The target was a DUF6711 family protein from Catenibacterium, possibly just one domain of it, and the starting design was a three-helix minibinder of 69 residues. All structures and binding outcomes described here came from computation, not measurement.

Target sequence: MEYILEINGYGCFPSKYEVQLSDVDREDGSGRNQNGDMLRDRAGVKKKVILTFAAIPQSKAERLLQSVKDEFVTVTYLDPELGKRTMTAYVGDRNCQIFKYDRASQEWIWDSITFNLTEK

Starting design: MSYEEALKELKEAYEEAREAVEKGTVTKEILERLEKTMKKMWEMYDNFDADAAKLLKRASIVLDEMEAQ

Co-folded model of the target and the binder:
């Protein structure tokens, strides 16, 4: 199966998938030259992957959240600029909303789990 | 069975179950069909798309309603 996202080798398909591209300037490389022109010293473009996972059974929620437990994780993702690429990222707050117990699966179902992965 | 086939079977079972709850015509066969298709869908569910997630949540509610009748 081809996954749009892998976190430390854990492959997944989120319910919503968004990528933000942010220009980053070097701290000491900005200013005005002798002519008053604004100089911009770009360090590069940083990526943030914004994820939503809907209707997740408890067992799968555990695997997903364990995949982002480390301070930094290796993320393979679909980059709108570069195609499939790998980055080192850190995870933001994980918001987890409960739905109900499901008789068919015999698990508690989380209504949504949301978090971001931001390029280091 | 493919993911799309499982999803189609769940949709059909859900619609039959929802109608049965509305009309008060719930049977064991209808309940078991919904439960079976939900179990199959949950087994195949590896970070579901939004449509499948919505259907499963609605089906979970309907299954509880059927059990109450």
């Amino acid at each position: 199966m081809e996954y749009i996202l892998e976190i430390n080798g854990y492959g997944c398909f989120p319910s919503k998938y968004e990528v933000q591209l942010s220009d980053v300037d070097r701290e000491d490389g900005s200013g005005r030259n002798q002519n008053g022109d604004m100089l911009r010293d770009r360090a590069g473009v940083k990526k943030k992957v914004i994820l939503t996972f809907a209707a997740i059974p408890q067992s799968k929620a555990e695997r997903l959240l364990q995949s982002v437990k480390d301070e930094f994780v290796t993320v393979t993702y679909l980059d709108p600029e570069l195609g499939k690429r790998t980055m080192t990222a850190y995870v933001g707050d994980r918001n987890c909303q409960i739905f109900k117990y499901d008789r068919a699966s015999q698990e508690w179902i989380w209504d949504s789990i949301t978090f971001n992965l931001t390029e280091k | 069975m493919s993911y799309e086939e499982a999803l189609k079977e769940l949709k059909e079972a859900y619609e039959e179950a929802r109608e049965a709850v509305e009309k008060g015509t719930v049977t064991k066969e209808i309940l078991e069909r919904l439960e079976k298709t939900m179990k199959k869908m949950w087994e195949m569910y590896d970070n579901f798309d939004a449509d499948a997630a919505k259907l499963l949540k609605r089906a979970s509610i309907v299954l509880d309603e059927m059990e109450a009748q």

The binder's helices 2 and 3 lay against the target's strands and its R103–S105 loop. Binder E35, M38, K39 and L63 surrounded target A104, while W42 covered a patch around target P57. Helix 3 offered polar and charged groups to target K100, D102, R103 and D111. The loop between these helices reached target F13, S15 and F53–A55. All mutations below were in the binder.

## Trial 1

In Y45→F + F48→D + E67→N, the old Y45 had hydrogen-bonded to the backbone of target A54 and A55, F48's backbone had bonded to target S15, and E67 had rested on target R103. The modelled interaction was essentially unchanged, and the starting design remained the current lead. F45 lost the tyrosine's side-chain bonds, but D48 met target F13 and binder N47 bonded to target A55, perhaps compensating.

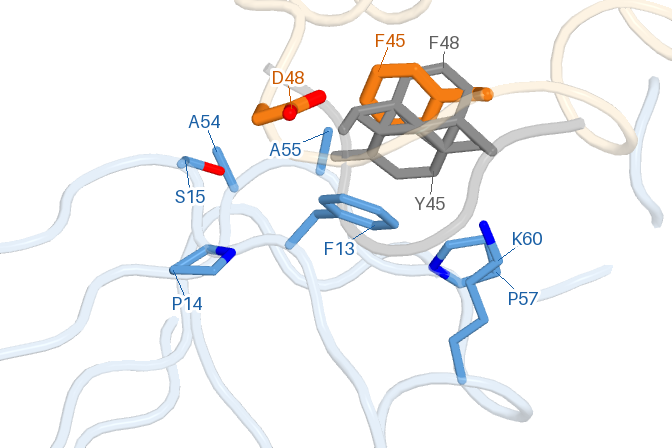
Y45→F and F48→D near target F13, S15, A54 and A55, with old side chains gray, new ones orange and target residues blue. The close-ups each come from a single predicted structure, whose polar contacts are dashed; the text follows the consensus of the predictions, so the two can differ.

## Trial 2

W42→Y + K57→V + D64→E altered three well-connected residues. W42 had touched target A55, P57, D102, S105 and I109, K57 had a salt bridge to target D111, and D64 had bridges to target K100 and R103. The variant was expected to be a much weaker binder. Y42 covered only P57 and S105 of that patch, V57 could not bridge, and E64 kept only K100. These losses may have added up.

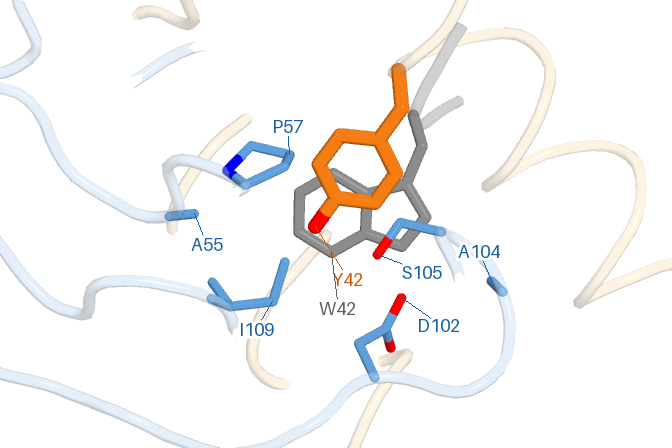
W42→Y beside target A55, P57, D102, S105 and I109.

## Trial 3

Y45→E + K57→M replaced the tyrosine lying on target A55 and P57 and the lysine paired with target D111. Predicted stability stayed about level, so the current lead was kept. E45 barely reached the target, but neighboring backbone groups bonded to target K60. M57 retained the lysine's packing on target A55 and F99, suggesting that the charge was dispensable in this setting.

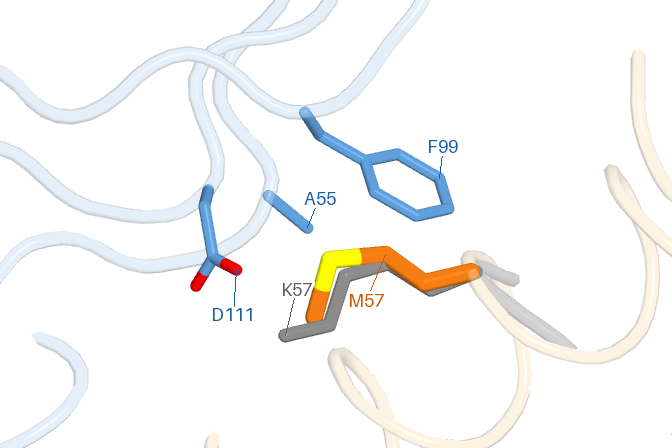
K57→M among target A55, F99 and D111.

## Trial 4

M38→P + A53→I + L63→V changed two residues flanking target A104 and an alanine against target A54. The combination was predicted to destabilize the complex. I53 added target A55, but P38 lost steady contact, V63 shifted to target R103, and binder W42 let go of target D102. Proline may have distorted helix 2.

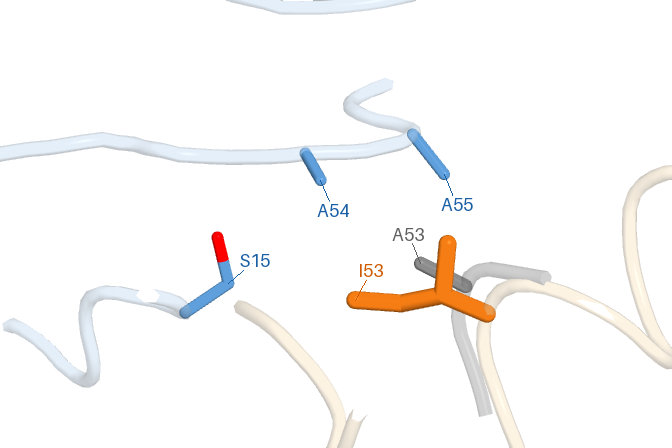
A53→I next to target S15, A54 and A55.

## Trial 5

Before E35→M + S60→W, E35 had leaned on target A104 and S60 had hydrogen-bonded to target K100 and D102. The modelled interaction became far weaker. M35 still touched A104, while W60 traded both bonds for packing on target A55, F99 and I109. Binder M38 and K39 left A104, as though the bulky ring had wedged the surfaces apart.

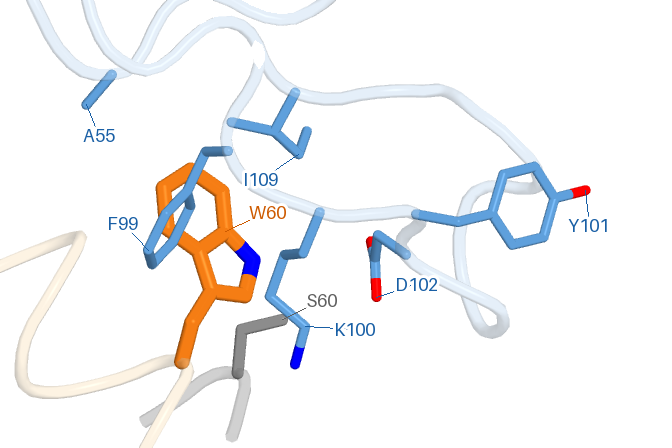
S60→W amid target F99, K100, D102 and I109.

## Trial 6

D46→M + I61→L + D64→N involved an aspartate grazing target F13 and K60, an isoleucine on target F99, and the aspartate bridging target K100 and R103. A weaker binder was predicted. M46 remained peripheral and L61 added K100, but neutral N64 lost both salt bridges. New bridges from binder E35 and E67 to R103 apparently did not make up for them.

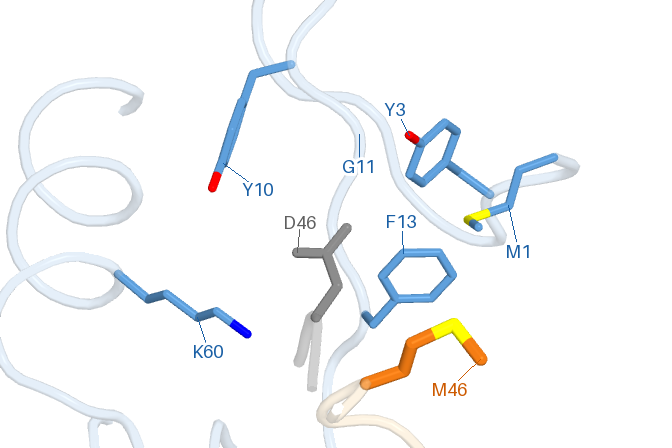
D46→M near target Y10, F13 and K60.

## Trial 7

S60→T + L63→T + D64→N fell on helix 3, where the old residues had engaged target K100, D102, R103 and A104. These mutations were predicted to destabilize the complex severely. T60 kept its bond to D102 but not to K100, T63 had no steady contact, and N64 hardly reached K100. Loosening two holds on one lysine was probably costly.

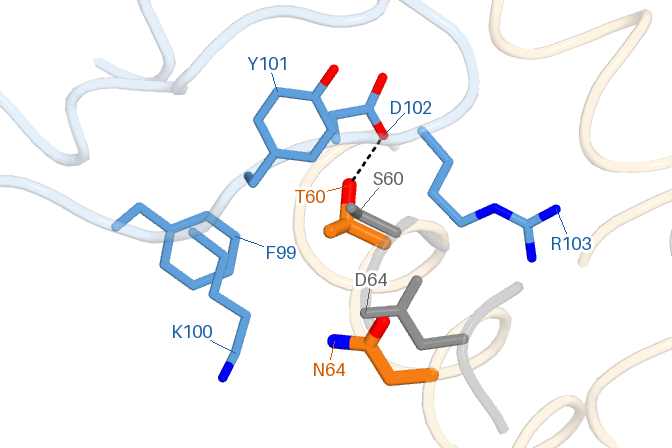
S60→T and D64→N facing target K100, D102 and R103.

## Trial 8

In K39→R + E43→N + D64→M, K39 had rested on target A104, E43 had brushed target K60, and D64 had paired with target K100 and R103. The modelled interaction weakened sharply. R39 bonded to the A104 backbone, N43 lost contact, and M64 merely lay against K100. The missing negative charge opposite two basic residues was a likely cause.

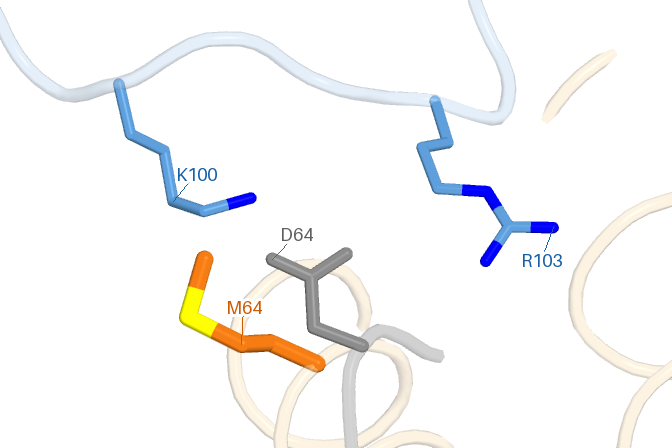
D64→M opposite target K100 and R103.

## Trial 9

F48→H + D49→P changed the loop, where F48's backbone had bonded to target S15 and D49 had no lasting contact. The pair was predicted to stabilize the complex, and this variant became the current lead. H48 kept the S15 bond, and P49 packed against target M1 and F13. Binder Y45 moved from target A55 toward the same pair, and binder Y3 also met M1. Proline plausibly stiffened the loop while giving this hydrophobic patch a nonpolar partner.

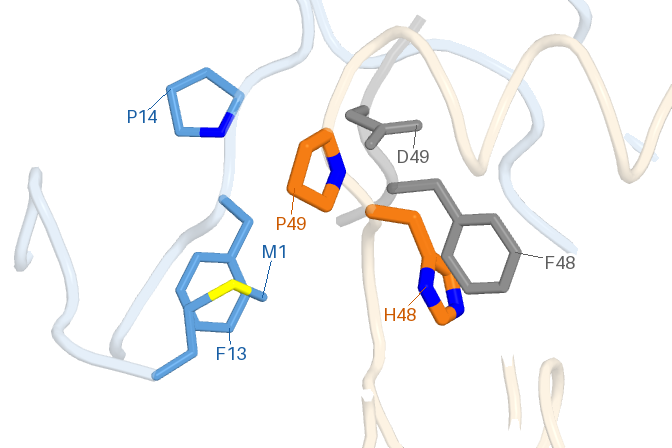
F48→H and D49→P beside target M1, F13 and P14.

## Trial 10

K40→E + W42→Y combined a charge reversal at a residue without steady target contact and a smaller ring on the patch around target P57 and D102. The result was expected to be a far weaker binder. No reliable pose emerged, so contacts could not explain the loss or assign it to either mutation.

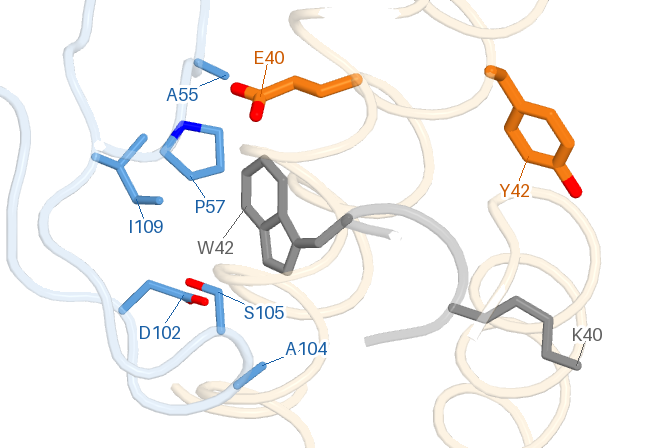
W42→Y and K40→E laid onto the earlier design's pose, with target P57, D102 and I109.

## Trial 11

E35→I + W42→Y + H48→Y replaced the glutamate on target A104, the tryptophan spanning target A55 to I109, and the histidine whose backbone bonded to target S15. The modelled interaction grew stronger, making this the current lead, with P49 carried along.

I35 offered A104 a nonpolar neighbor, and Y42 kept target P57, S105 and a backbone bond to target K60. Y48 packed on target A55 and I56, hydrogen-bonded to the A55 backbone, and paired its own backbone with that of target F13. This anchoring may have outweighed the smaller footprint at position 42. Tyrosine there had accompanied two large predicted losses, so its effect seemed to depend on the other mutations.

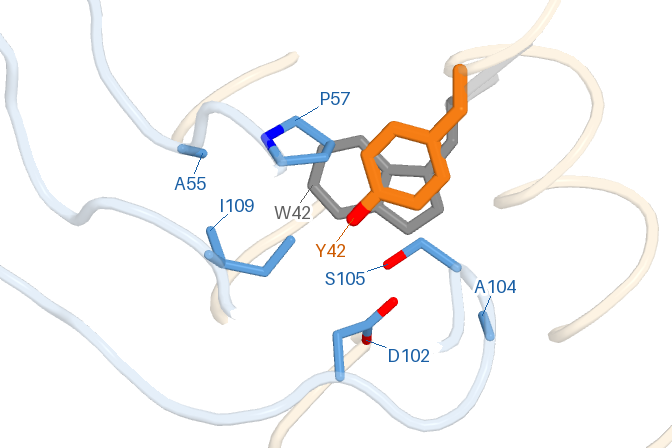
W42→Y with target P57, D102, S105 and I109.

## Trial 12

Y3→E + A50→L exchanged a tyrosine resting on target M1 and an alanine just touching target S15. Predicted stability fell steeply. L50 packed on S15, but E3 barely reached M1, and binder P49 and N47 lost target M1 and C12, respectively. The charge may have suited the methionine poorly, or the leucine may have displaced the loop.

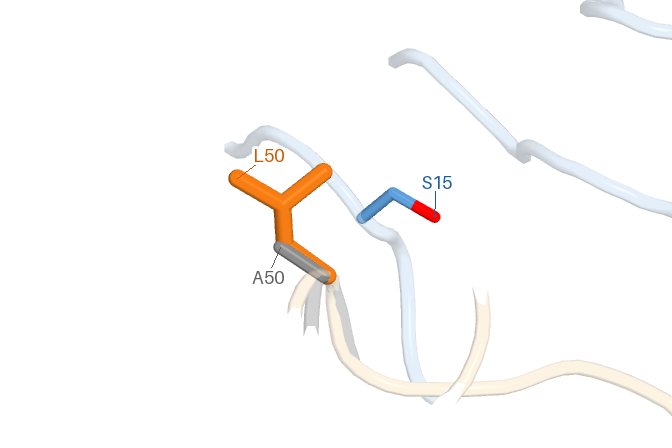
A50→L next to target S15.

## Trial 13

K36→R + N47→G changed a lysine with no steady contact and an asparagine that had packed on target C12 and F53 and bonded to the target F13 backbone. This variant was expected to be a weaker binder. R36 stayed uninvolved, while G47 only skimmed target F13 and I56. Glycine probably cost both packing and loop rigidity, although binder Y42 gained a bond to target D102.

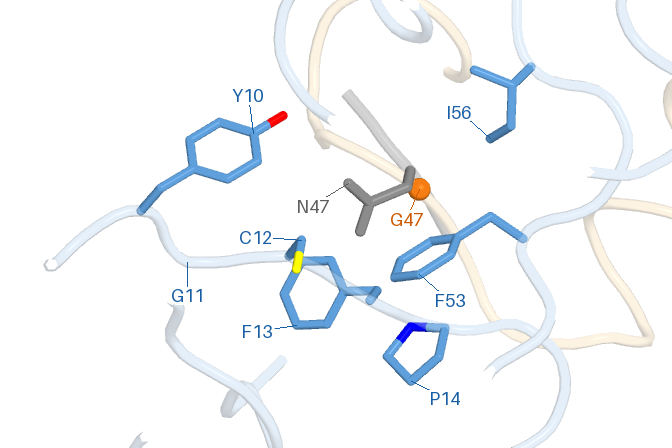
N47→G near target C12, F13, F53 and I56.

## Trial 14

Y42→D + P49→D + S60→K removed the ring on target P57, the proline on target M1 and F13, and the serine bonded to target K100 and D102. The complex was predicted to be greatly destabilized. The pose shifted: D42 lost contact, D49 barely met F13, and the new lysine lay on D102 without the serine's bonds. Helix 2 also left target A104, suggesting that the charged replacements had upset the whole fit.

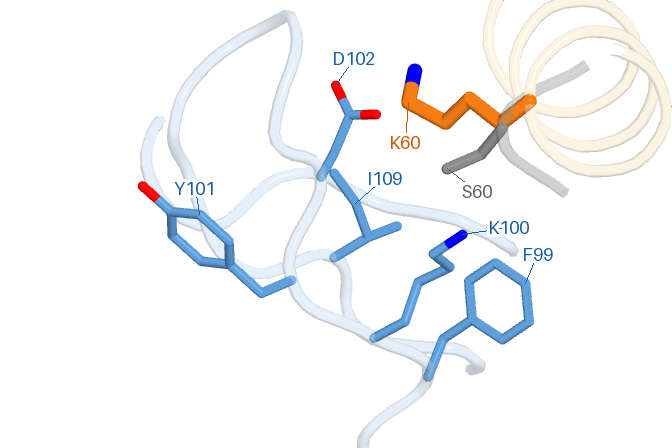
S60→K among target F99, K100, D102 and I109.

## Trial 15

With I35→F + Y45→Q, the residues replaced had packed on target A104 and F13, respectively. The modelled interaction became much weaker. Both contacts persisted, so they explained little, but binder Y48 lost target A55 and binder N47 lost target C12. The Y45 ring may have supported the rearranged loop, although it had been replaceable in the starting design.

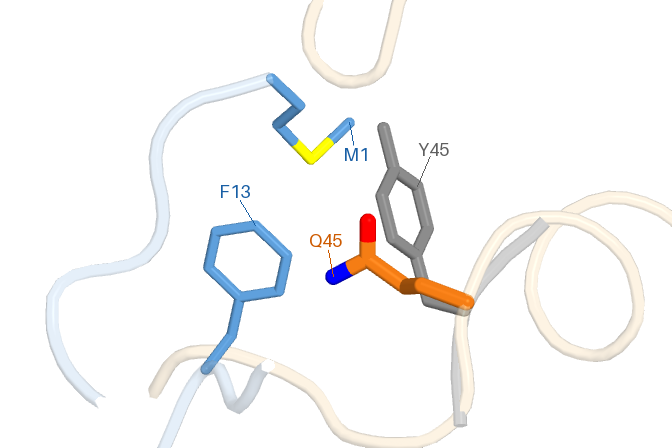
Y45→Q beside target M1 and F13.

## Trial 16

Y42→T + Y45→D took away the rings lying on target P57 and S105 and on target F13. A far weaker binder was predicted. T42 reached only S105, D45 made only glancing contacts, and binder D46 lost its hold on target Y10 and K60. Short polar side chains probably could not cover these largely nonpolar surfaces.

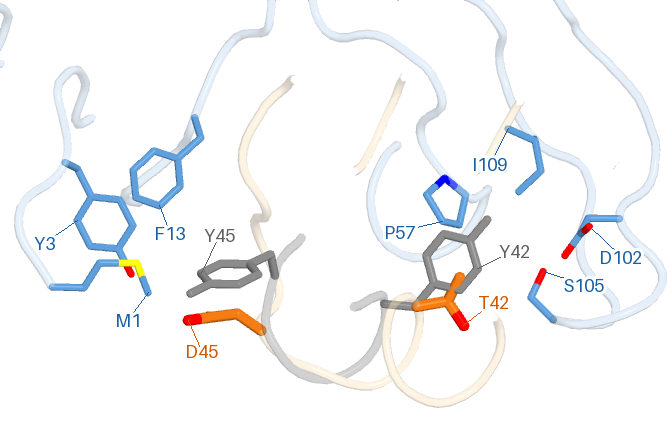
Y42→T and Y45→D with target F13, P57 and S105.

## Trial 17

Y3→F + E67→G concerned the residues against target M1 and R103, respectively. The pair was predicted to destabilize the complex. F3 still packed on M1, but G67 scarcely touched R103, and binder D64 lost its salt bridge to that arginine. Glycine may have frayed the end of helix 3.

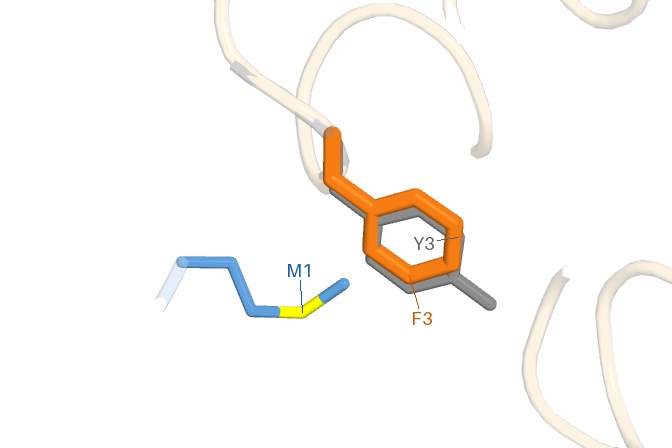
Y3→F against target M1.

## Trial 18

P49→V + K57→M replaced the proline on target M1 and F13 and the lysine bridging to target D111. The modelled interaction was drastically weaker, with no dependable pose from which to read contacts. Since M57 had been tolerated in trial 3, loss of the proline was the likelier cause, though the surrounding design had changed since then.

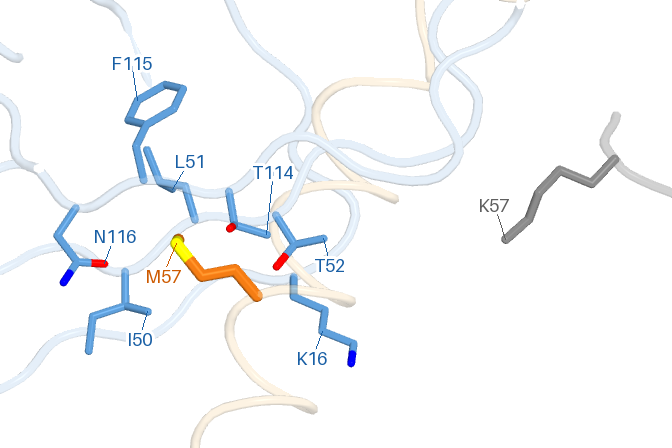
K57→M laid onto the earlier design's pose, with target K16, T52, T114 and N116.

## Trial 19

Y42→H + P49→L + D64→P altered the residues contacting target P57 and S105, M1 and F13, and K100 and R103, respectively. This variant was expected to be a much weaker binder and could not be placed with confidence. Possible reasons included a looser loop and a proline disrupting helix 3.

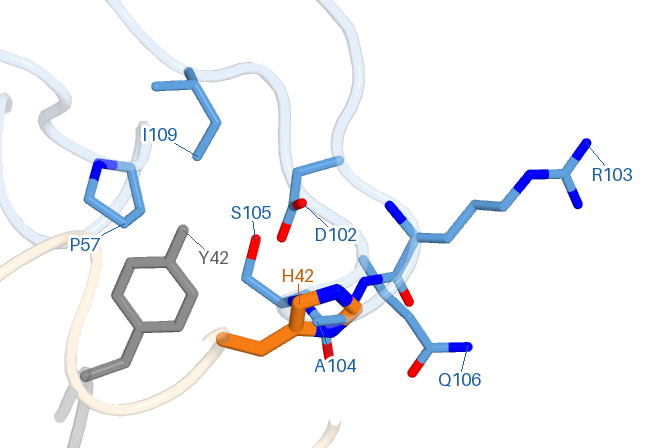
Y42→H laid onto the earlier design's pose, near target P57, D102 and S105.

## What the target wants

The best design came from trial 11 and differed from the start by E35→I + W42→Y + F48→Y + D49→P. It was expected to be a far stronger binder than the starting design, and its interface was modelled with confidence.

Final design: MSYEEALKELKEAYEEAREAVEKGTVTKEILERLIKTMKKMYEMYDNYPADAAKLLKRASIVLDEMEAQ

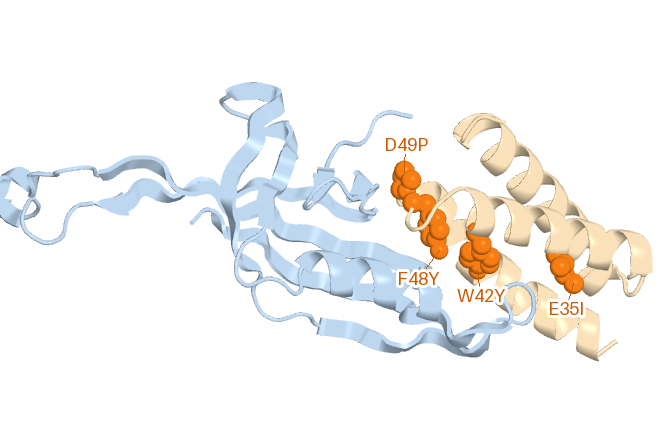
The whole final complex, with the target pale blue, the binder pale orange and side chains that differ from the start as orange spheres.

No mutation was tried alone, so these preferences are inferences. In the binder's loop, the predictions favored proline at 49 against target M1 and F13, tyrosine at 48 against target A55 and I56, and asparagine at 47 beside target C12 and F53. Aromatic rings at 3 and 45 completed the packing on target M1 and F13, while binder D46 paired with target K60 and R63.

On helix 2, they favored a large aromatic residue at 42 over target P57, with binder I35, M38 and K39 enclosing target A104. On helix 3, they favored a small serine at 60 to bond with target K100 and D102, leucine at 63 beside target A104, and aspartate at 64 to bridge target K100 and R103. The charge at 57 appeared less important.

The predictions argued against bulk at 60, loss of the aspartate at 64, short polar residues at 42, replacement of the loop proline, and proline or glycine within the contacting helices.